The target was a bacterial tRNA (guanine-N(1)-)-methyltransferase.

Target sequence: MTWHVNILTLFPDMFPGCLGQSLSGKALEKGIWSFKTVNIRDFGEGVHKSVDDTPYGGGAGMVMRADVIEKALLSLDAPGSRKIYLSPRGKPLTQKLAQELSETPEITLLCGRYEGVDQRLLDAHDLEEISIGDYVLSGGEPAALILMDACIRLLPGVLGNMETPVEESFTENRLEYPHYTRPAKWTAADGKTWEVPAVLQSGDHAKIKAWRAEQSENITKARRPDLLTTEATEKKKRNTEY

Starting minibinder sequence: MSEYKKRLRKRLLEIYKVLDAIQKALKELIDELEEEAAKSGGKEKEEIEKDIKELREIKKVVRNAAFAVMNMYRALQ

A model of the two together, with the target as the first chain:
């Protein structure tokens, strides 16, 4: 069984990029996942293979044309694929969403350039907008690589079975607990000695689990309190709907 | 592409759309049960969580079928 990604881009040579290395690269060789790029430029108009034009209503920059992108999209012959546009306007890529996408056998990623793509293309073909963060990139290709990496690592046979769903089922709205390894005491370059927390050296797995859950909660409160507020808001909204 | 393969691909896509809809229905049911488990405690919660586990196994079987169908669809070029 193969997870397949179609990529509409002006820069096909960016793929597989970093995904051609390490575990994702081995997974590609094994056929656990596969990809196809379509160069949007090939569908451009005229001698210059034009793919963009000035925005209606004025404004700086250029917008990718709906007709050009549509031709590229239809050339894939992938009508059953889930279609995604990488955009800072999109819903956040979460671990839950990455899991859902990894369970979809075929997805299509549209990578935009310039100011973005004509809205009519997104509406006509029901493209979902997904964001990898609250910042603007020079194009969608880095975001597509991030989305692909998040999905590929979830596919059976990529990471092996050591990272089971047990730890992922703990907290989907919590930051990961801190990690420690050998040596138990480390003297840093400034001469200060740092020790691994005693509980992690105790061999008491119930206490270790409790400690890790407490660390995850405290770190989330300190760094990402919005994850906890979002969880409470979602529970309140569901209760109100009854 | 042969006429036979064109018809087969069309039917496979129709079958995939049904499998995808079943997966969405199972996801909605699992989400509802997860909410109910969060409001429950003790033995009742444990029973709901056991049912969720079984539904996830069923959904996994449907997902595997959906992958097989779409892998076949792509191979019939």
């Amino acid at each position: 069984m193969t997870w397949h990604v179609n990529i509409l881009t002006l820069f096909p040579d960016m793929f597989p990029g970093c995904l051609g290395q390490s575990l994702s690269g081995k997974a590609l060789e094994k056929g656990i996942w596969s990809f196809k790029t379509v160069n949007i430029r090939d569908f451009g108009e005229g001698v210059h293979k034009s793919v963009d034009d000035t925005p209606y209503g004025g404004g700086a920059g250029m917008v990718m044309r709906a007709d050009v992108i549509e031709k590229a999209l239809l050339s894939l012959d992938a009508p059953g694929s889930r279609k995604i546009y990488l955009s800072p306007r999109g819903k956040p890529l979460t671990q839950k969403l990455a899991q859902e996408l990894s369970e979809t056998p075929e997805i299509t990623l549209l990578c935009g350039r310039y100011e973005g793509v004509d809205q009519r293309l997104l509406d006509a073909h029901d493209l979902e907008e997904i964001s990898i963060g609250d910042y603007v990139l020079s194009g969608g290709e880095p975001a597509a690589l991030i989305l692909m990496d998040a999905c590929i690592r979830l596919l059976p046979g990529v990471l092996g079975n050591m990272e089971t769903p047990v730890e992922e089922s703990f907290t989907e709205n919590r930051l990961e607990y801190p990690h420690y390894t050998r040596p138990a005491k480390w003297t840093a370059a400034d001469g200060k000695t740092w020790e691994v927390p005693a509980v992690l050296q105790s061999g008491d797995h119930a206490k270790i689990k409790a400690w890790r859950a407490e660390q995850s909660e405290n770190i989330t409160k300190a760094r990402r309190p919005d994850l906890l507020t979002t969880e409470a808001t979602e529970k309140k909204k569901r209760n109100t709907e009854y | 592409m042969s006429e036979y393969k064109k018809r087969l691909r069309k039917r496979l896509l129709e079958i995939y759309k049904v499998l995808d809809a079943i997966q969405k229905a199972l996801k909605e049911l699992i989400d509802e049960l997860e909410e109910e488990a969060a409001k429950s405690g003790g033995k009742e919660k444990e029973e709901i969580e056991k049912d969720i586990k079984e539904l996830r196994e069923i959904k996994k079987v449907v997902r595997n079928a959906a992958f097989a169908v779409m892998n076949m669809y792509r191979a019939l070029q």

All structures and binding outcomes here were computed predictions, not measurements.

## Design 1: F67L

F67L, in the binder's second helix, was predicted to weaken binding greatly. The phenylalanine had rested against target M1, T2, W3, E103, T104 and P105, and with leucine the binder could not be placed reliably. A broad aromatic ring probably bridged these two stretches of the target in a way leucine could not. The starting sequence remained the running best.

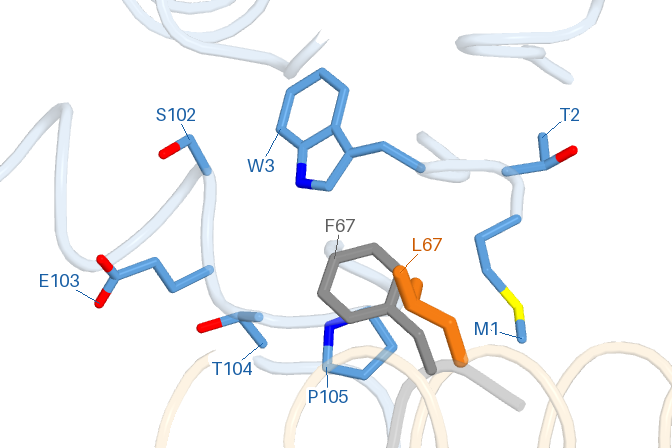
Binder change F67L with target M1–W3 and S102–P105, showing the old side chain in gray, the new one in orange and target residues in blue. Here and below, any dashes link polar atoms that lie close in one sampled model; a bond that most other predictions lack is treated as absent in the text.

## Design 2: D31S+K60F

With D31S+K60F, predicted affinity was higher, and this became the running best. Neither original residue had touched the target consistently. In the second helix, F60 now lay against target loop residues P156, E163, T164 and P165, while S31 in the first helix only grazed target R238. Binder R63 traded its salt bridge with target E103 for contact with P156 and a hydrogen bond to the S102 backbone. Aromatic rings pack well on prolines, which may explain the gain, though this design did not separate the changes.

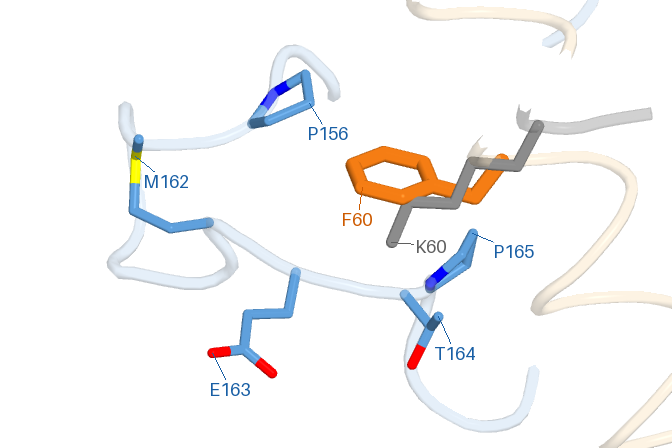
Binder change K60F with target P156 and M162–P165.

## Design 3: R63E

The predicted effect of R63E, in the second helix, was negative, so it was dropped. Arginine's contacts with target S102 and P156 gave way to a glutamate pressed against target E103, and binder F60 lost target P156, E163 and P165. Repulsion between the glutamates may have disturbed the neighbouring packing.

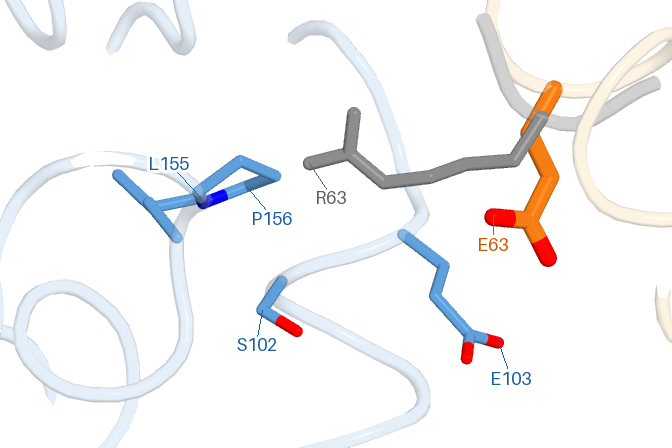
Binder change R63E with target S102, E103, L155 and P156.

## Design 4: Q23M

Q23M improved predicted binding and joined the running best. This first-helix glutamine had only brushed E103 on a target helix, whereas methionine packed against it, and binder R56 gained contact with target E167. A flexible nonpolar side chain plausibly suited the carbon portion of the glutamate.

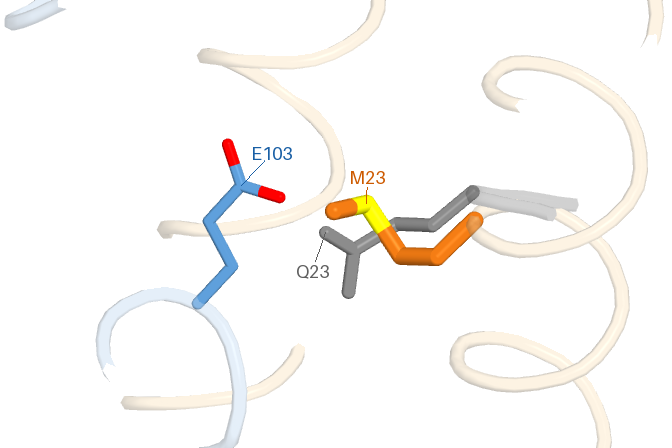
Binder change Q23M with target E103.

## Design 5: N64D+N71D

Predicted affinity was much lower with N64D+N71D, and neither second-helix change was kept. Position 64 still touched target M1, and position 71 still hydrogen-bonded to the target T2 backbone, though its packing moved from T2 to M1. Farther away, binder M23, R56 and F60 lost contact with target E103, E167 and T164, respectively. Extra negative charge may have been unwelcome near this acidic surface, but neither change was tested alone.

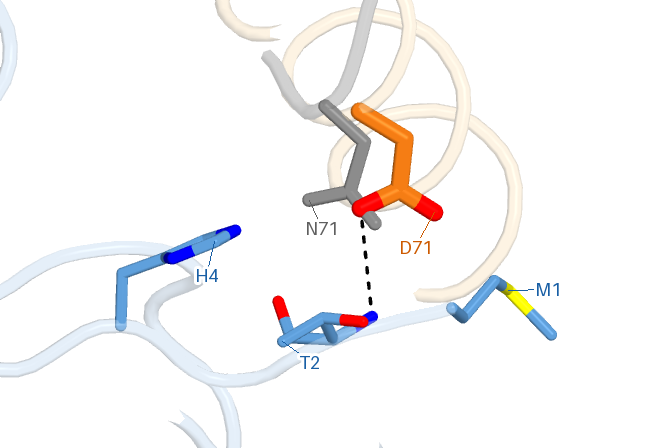
Binder change N71D with target M1, T2 and H4.

## Design 6: F60K

F60K, restoring the original lysine, greatly reduced predicted binding, so F60 stayed. Lysine found no lasting partner where the ring had covered target P156 and E163–P165. Binder M23 and R56 also lost their packing, and binder E35 lost a salt bridge to target R238. Because S31 was still present, this reversal showed that F60 mattered in its own right.

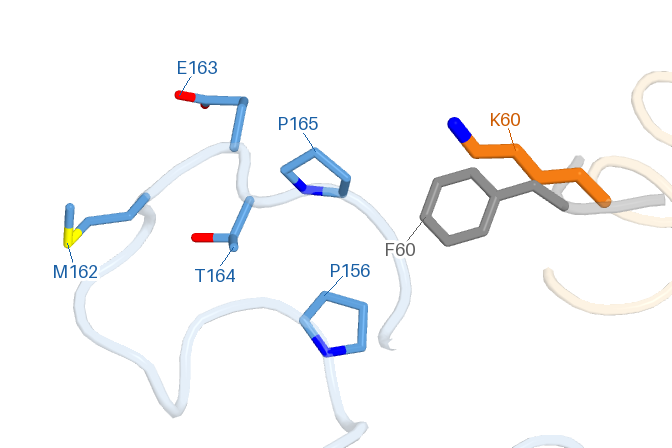
Binder change F60K with target P156 and M162–P165.

## Design 7: L13M+K59R

L13M+K59R left predicted binding about unchanged and was not adopted. In the first helix, position 13 shifted from target P79 to G80. In the second, arginine preserved lysine's salt bridge with target E103. Both changes conserved side-chain character, which may be why they were tolerated despite some losses elsewhere, including binder R63's hydrogen bond to target S102.

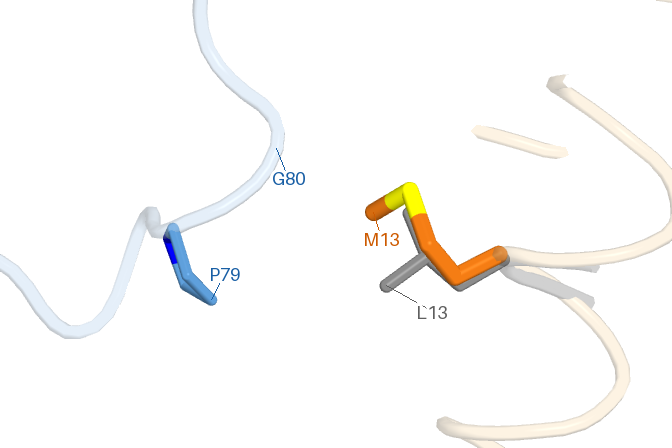
Binder change L13M with target P79 and G80.

## Design 8: K17Y+K27W

K17Y+K27W, both in the first helix, was predicted to strengthen binding and became the running best. K17 had lacked a stable partner, but Y17 hydrogen-bonded to the backbone of target P79 and packed on G80. W27 lay against target K96, giving up lysine's salt bridge with target E100. Either ring could have helped by covering more target surface, and their shares were not separated.

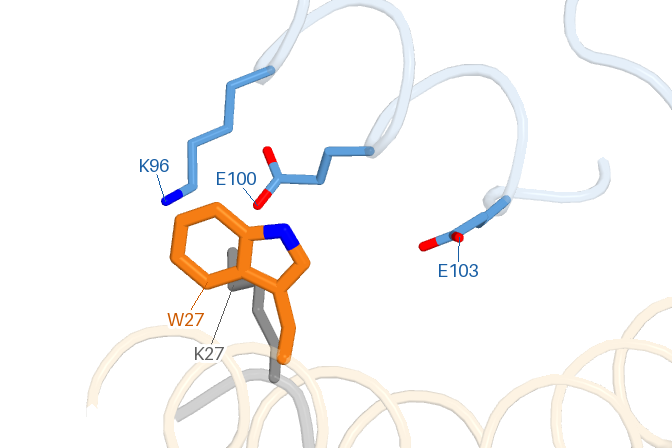
Binder change K27W with target K96, E100 and E103.

## Design 9: K39R+Y73F

The predicted effect of K39R+Y73F was roughly neutral, and the running best stood. In the first helix, R39 came near the like-charged target R238, where lysine had made no regular contact. In the second, F73 packed on target P79 just as tyrosine had, suggesting that the hydroxyl added little.

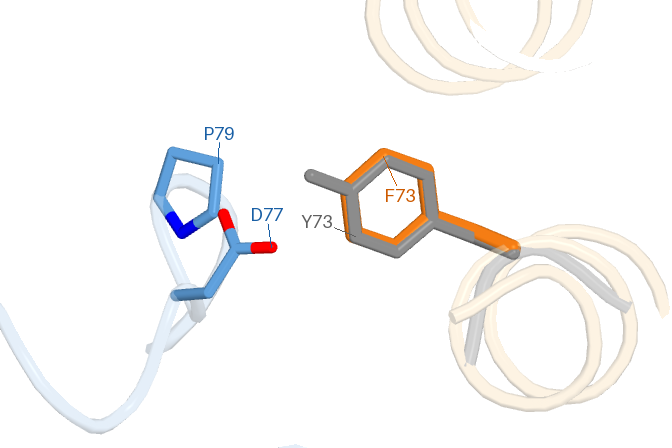
Binder change Y73F with target D77 and P79.

## Design 10: A66V

A66V, in the second helix, lowered predicted affinity and was discarded. Valine packed against target P105, which alanine had scarcely reached, and binder Y16 gained packing and a backbone hydrogen bond at target G80. These added contacts did not explain the decline. Valine's branched shape may have fitted poorly here, or its weaker preference for helices may have counted against it.

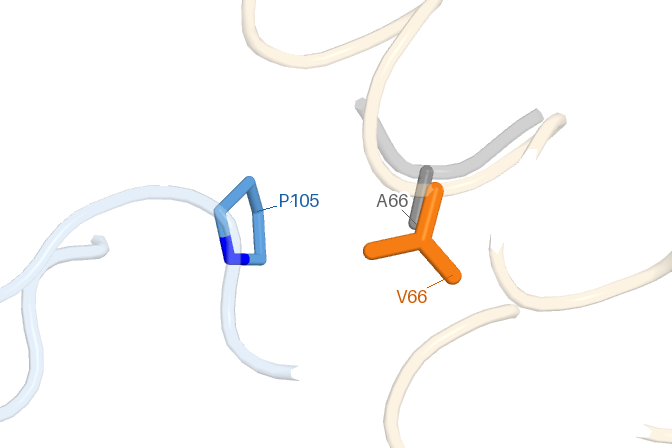
Binder change A66V with target P105.

## Design 11: E35D+A66S

E35D+A66S had a positive predicted effect, and both changes were carried forward. The shorter D35, in the first helix, lost a faint contact with target R238, while S66 lightly touched target E103 as well as P105. Binder W27 left target K96 to hydrogen-bond with target E103, and binder K59 and M70 gained packing on target E103 and G80, respectively. The benefit may have come from this wider adjustment, but could not be assigned to either change.

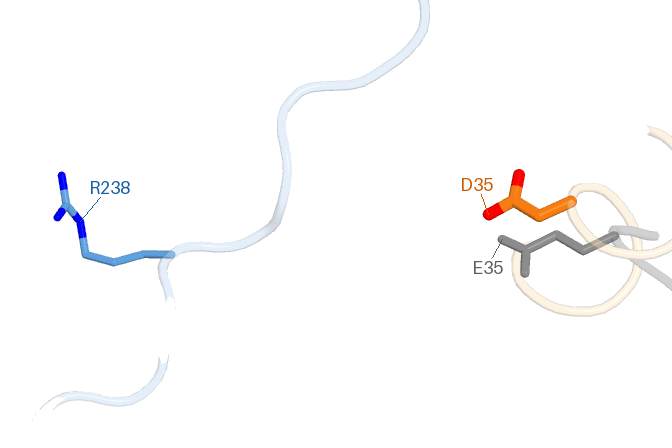
Binder change E35D with target R238.

## Design 12: S66M+F67R

Predicted binding was sharply reduced by S66M+F67R, which was not kept. No reliable bound arrangement emerged, so the new contacts could not be read. Replacing the ring between target M1–W3 and E103–P105 with a charged side chain was a plausible cause, given the F67L result, although added bulk at binder position 66 could have contributed.

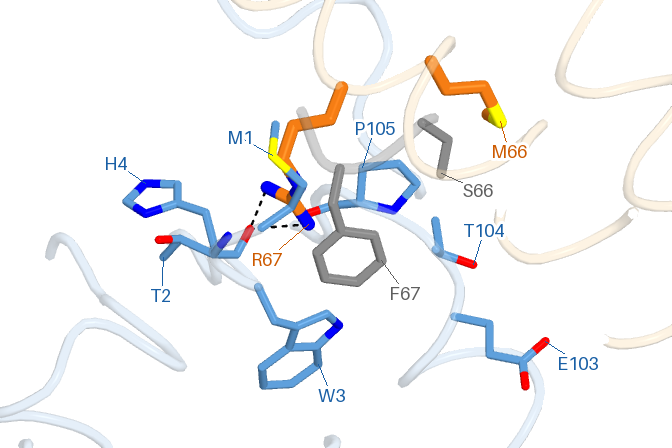
Binder changes S66M+F67R with target M1–H4 and E103–P105.

## Design 13: M70Y+Y73F

M70Y+Y73F, in the second helix, was predicted to weaken binding and was set aside. Y70 kept methionine's contacts with target G80 and P105 and added a hydrogen bond to target E106, while F73 stayed on target P79. Binder N71 also gained a hydrogen bond to target H4, so the contacts offered no clear reason for the loss. Y73F had been tolerated alongside K39R, making M70Y the likelier cause.

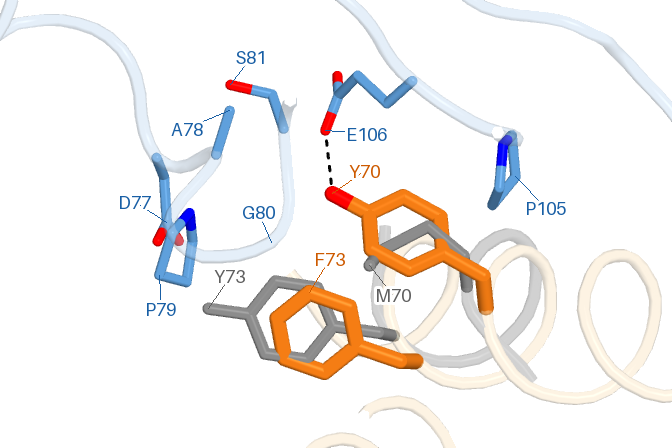
Binder changes M70Y+Y73F with target D77–S81, P105 and E106.

## Design 14: S66G+F67R

For S66G+F67R, the predicted effect was strongly negative, and the running best was retained. G66 just reached target P105. R67 touched target M1 and P105 and hydrogen-bonded to the S102 backbone, but lacked the ring's packing on target T2, W3, E103 and T104. Binder F60 also lost much of its hold on the target. Arginine had now fared badly beside both a large and a tiny neighbour, pointing to loss of F67 as the shared problem.

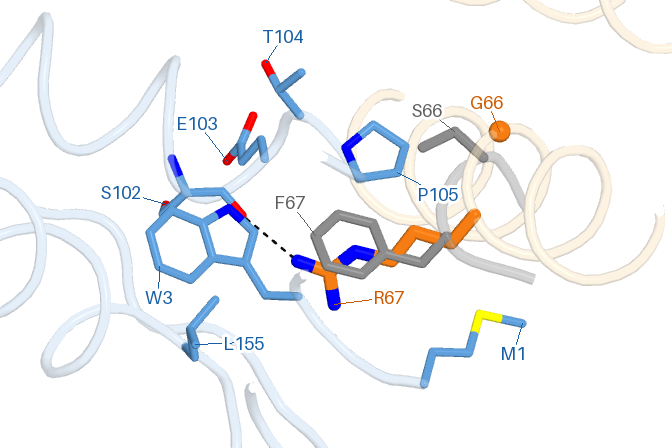
Binder changes S66G+F67R with target M1, W3, S102–P105 and L155.

## Design 15: K45R+Q77R

With K45R+Q77R, predicted affinity was about the same, and neither change was taken up. Position 45, in the second helix, made no consistent contact as either residue. At the binder's C-terminus, R77 newly skimmed target L76 and D77 without forming a salt bridge, apparently too little to help. Binder F60 lost contact with target E163.

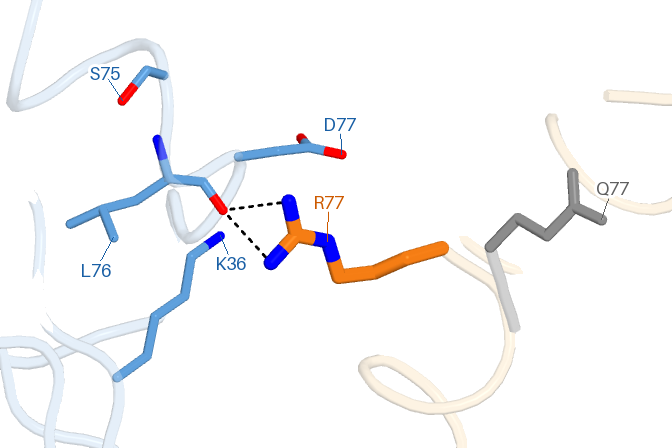
Binder change Q77R with target K36, S75, L76 and D77.

## Design 16: K45R

K45R alone left predicted binding essentially unchanged and was not retained. Neither lysine nor arginine engaged the target steadily, consistent with a charge-preserving swap outside the interface. Binder Q77 gained a hydrogen bond to the backbone of target D77, with no evident benefit.

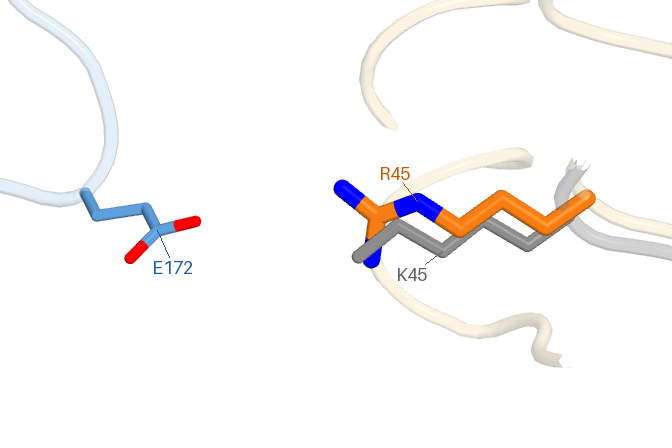
Binder change K45R with target E172.

## Design 17: S31T+R56L

S31T+R56L reduced predicted binding, so the running best stayed as it was. Threonine kept the hydrogen bond that S31 by then made with target K96. In the second helix, R56 had packed and formed a salt bridge with target E167, which leucine hardly touched. Binder W27 also lost its hydrogen bond to target E103, settling against target K96 and Q99. The missing charge pair was a likely cause, though R56L was not tested alone.

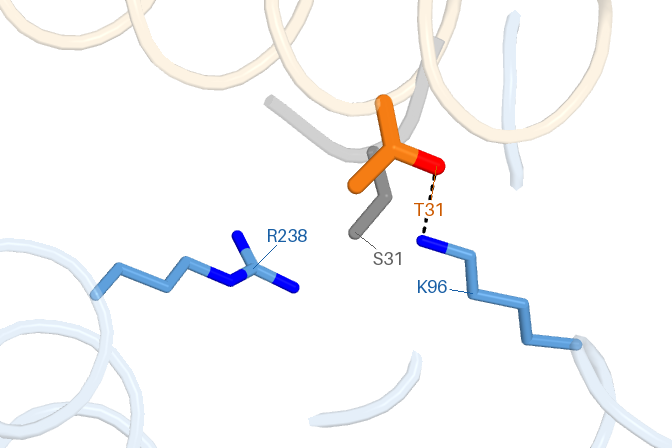
Binder change S31T with target K96 and R238.

## Design 18: R63Q+N64V

Predicted affinity was far lower with R63Q+N64V, and this second-helix pair was dropped. Q63 kept contact with target E103 but not P156, while V64 still lay on target M1. Binder M23 and K59 lost packing on target E103, and binder F60 lost target E163. Both replacements of R63 had removed a positive charge and its contact with target P156, which may explain their results, but N64 had also been changed only in designs that fared much worse.

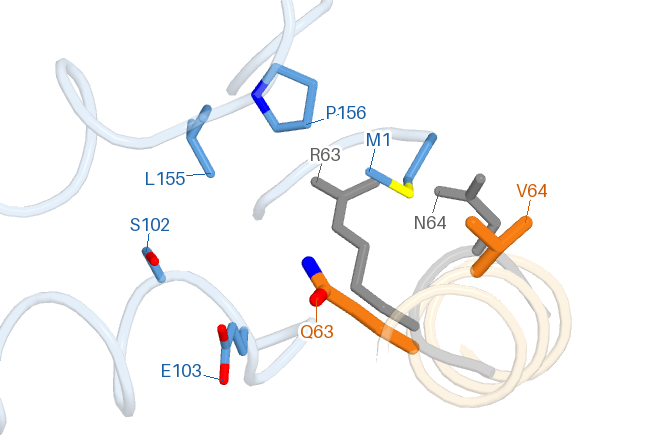
Binder changes R63Q+N64V with target M1, S102, E103, L155 and P156.

## Final design

The overall best was design 11, carrying K17Y+Q23M+K27W+D31S+E35D+K60F+A66S. Its predicted affinity was much higher than that of the start, and its interface was modelled with confidence.

Final sequence: MSEYKKRLRKRLLEIYYVLDAIMKALWELISELEDEAAKSGGKEKEEIEKDIKELREIKFVVRNASFAVMNMYRALQ

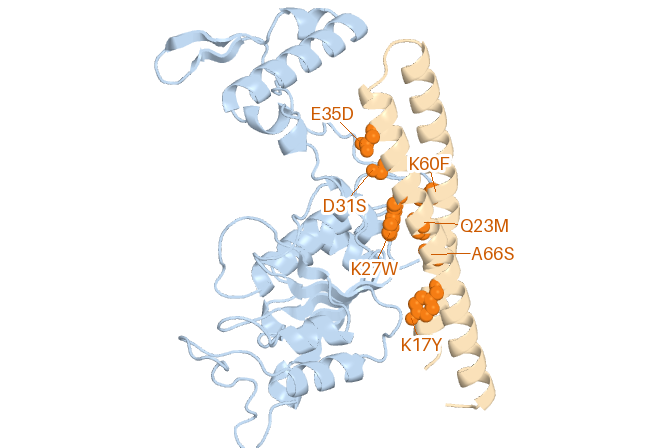
The final complex, with the target in pale blue, the binder in pale orange and side chains that differ from the start as orange spheres.

## What the predictions favored

The predictions most clearly favored phenylalanine at binder positions 67 and 60, the former spanning target M1–W3 and E103–P105, the latter covering target P156 and E163–P165. Near the target's acidic E103 and E167, they favored long, positive binder side chains at 56, 59 and 63, along with methionine at 23. Binder Y17 and W27 helped as a pair, ending up against target P79–G80 and E100 and E103, respectively. The best design also kept neutral asparagines at 64 and 71 beside the target's N-terminus, a small residue at 66 and methionine at 70.

The predictions argued against replacing either phenylalanine, placing an acid at binder position 63 or at 64 and 71 together, and putting valine at 66. Paired changes that removed R56 or R63, or put tyrosine at 70, were also unfavorable. Conservative swaps at 13, 39, 45, 59 and 73 brought no evident gain, and extra contacts alone did not ensure better predicted binding.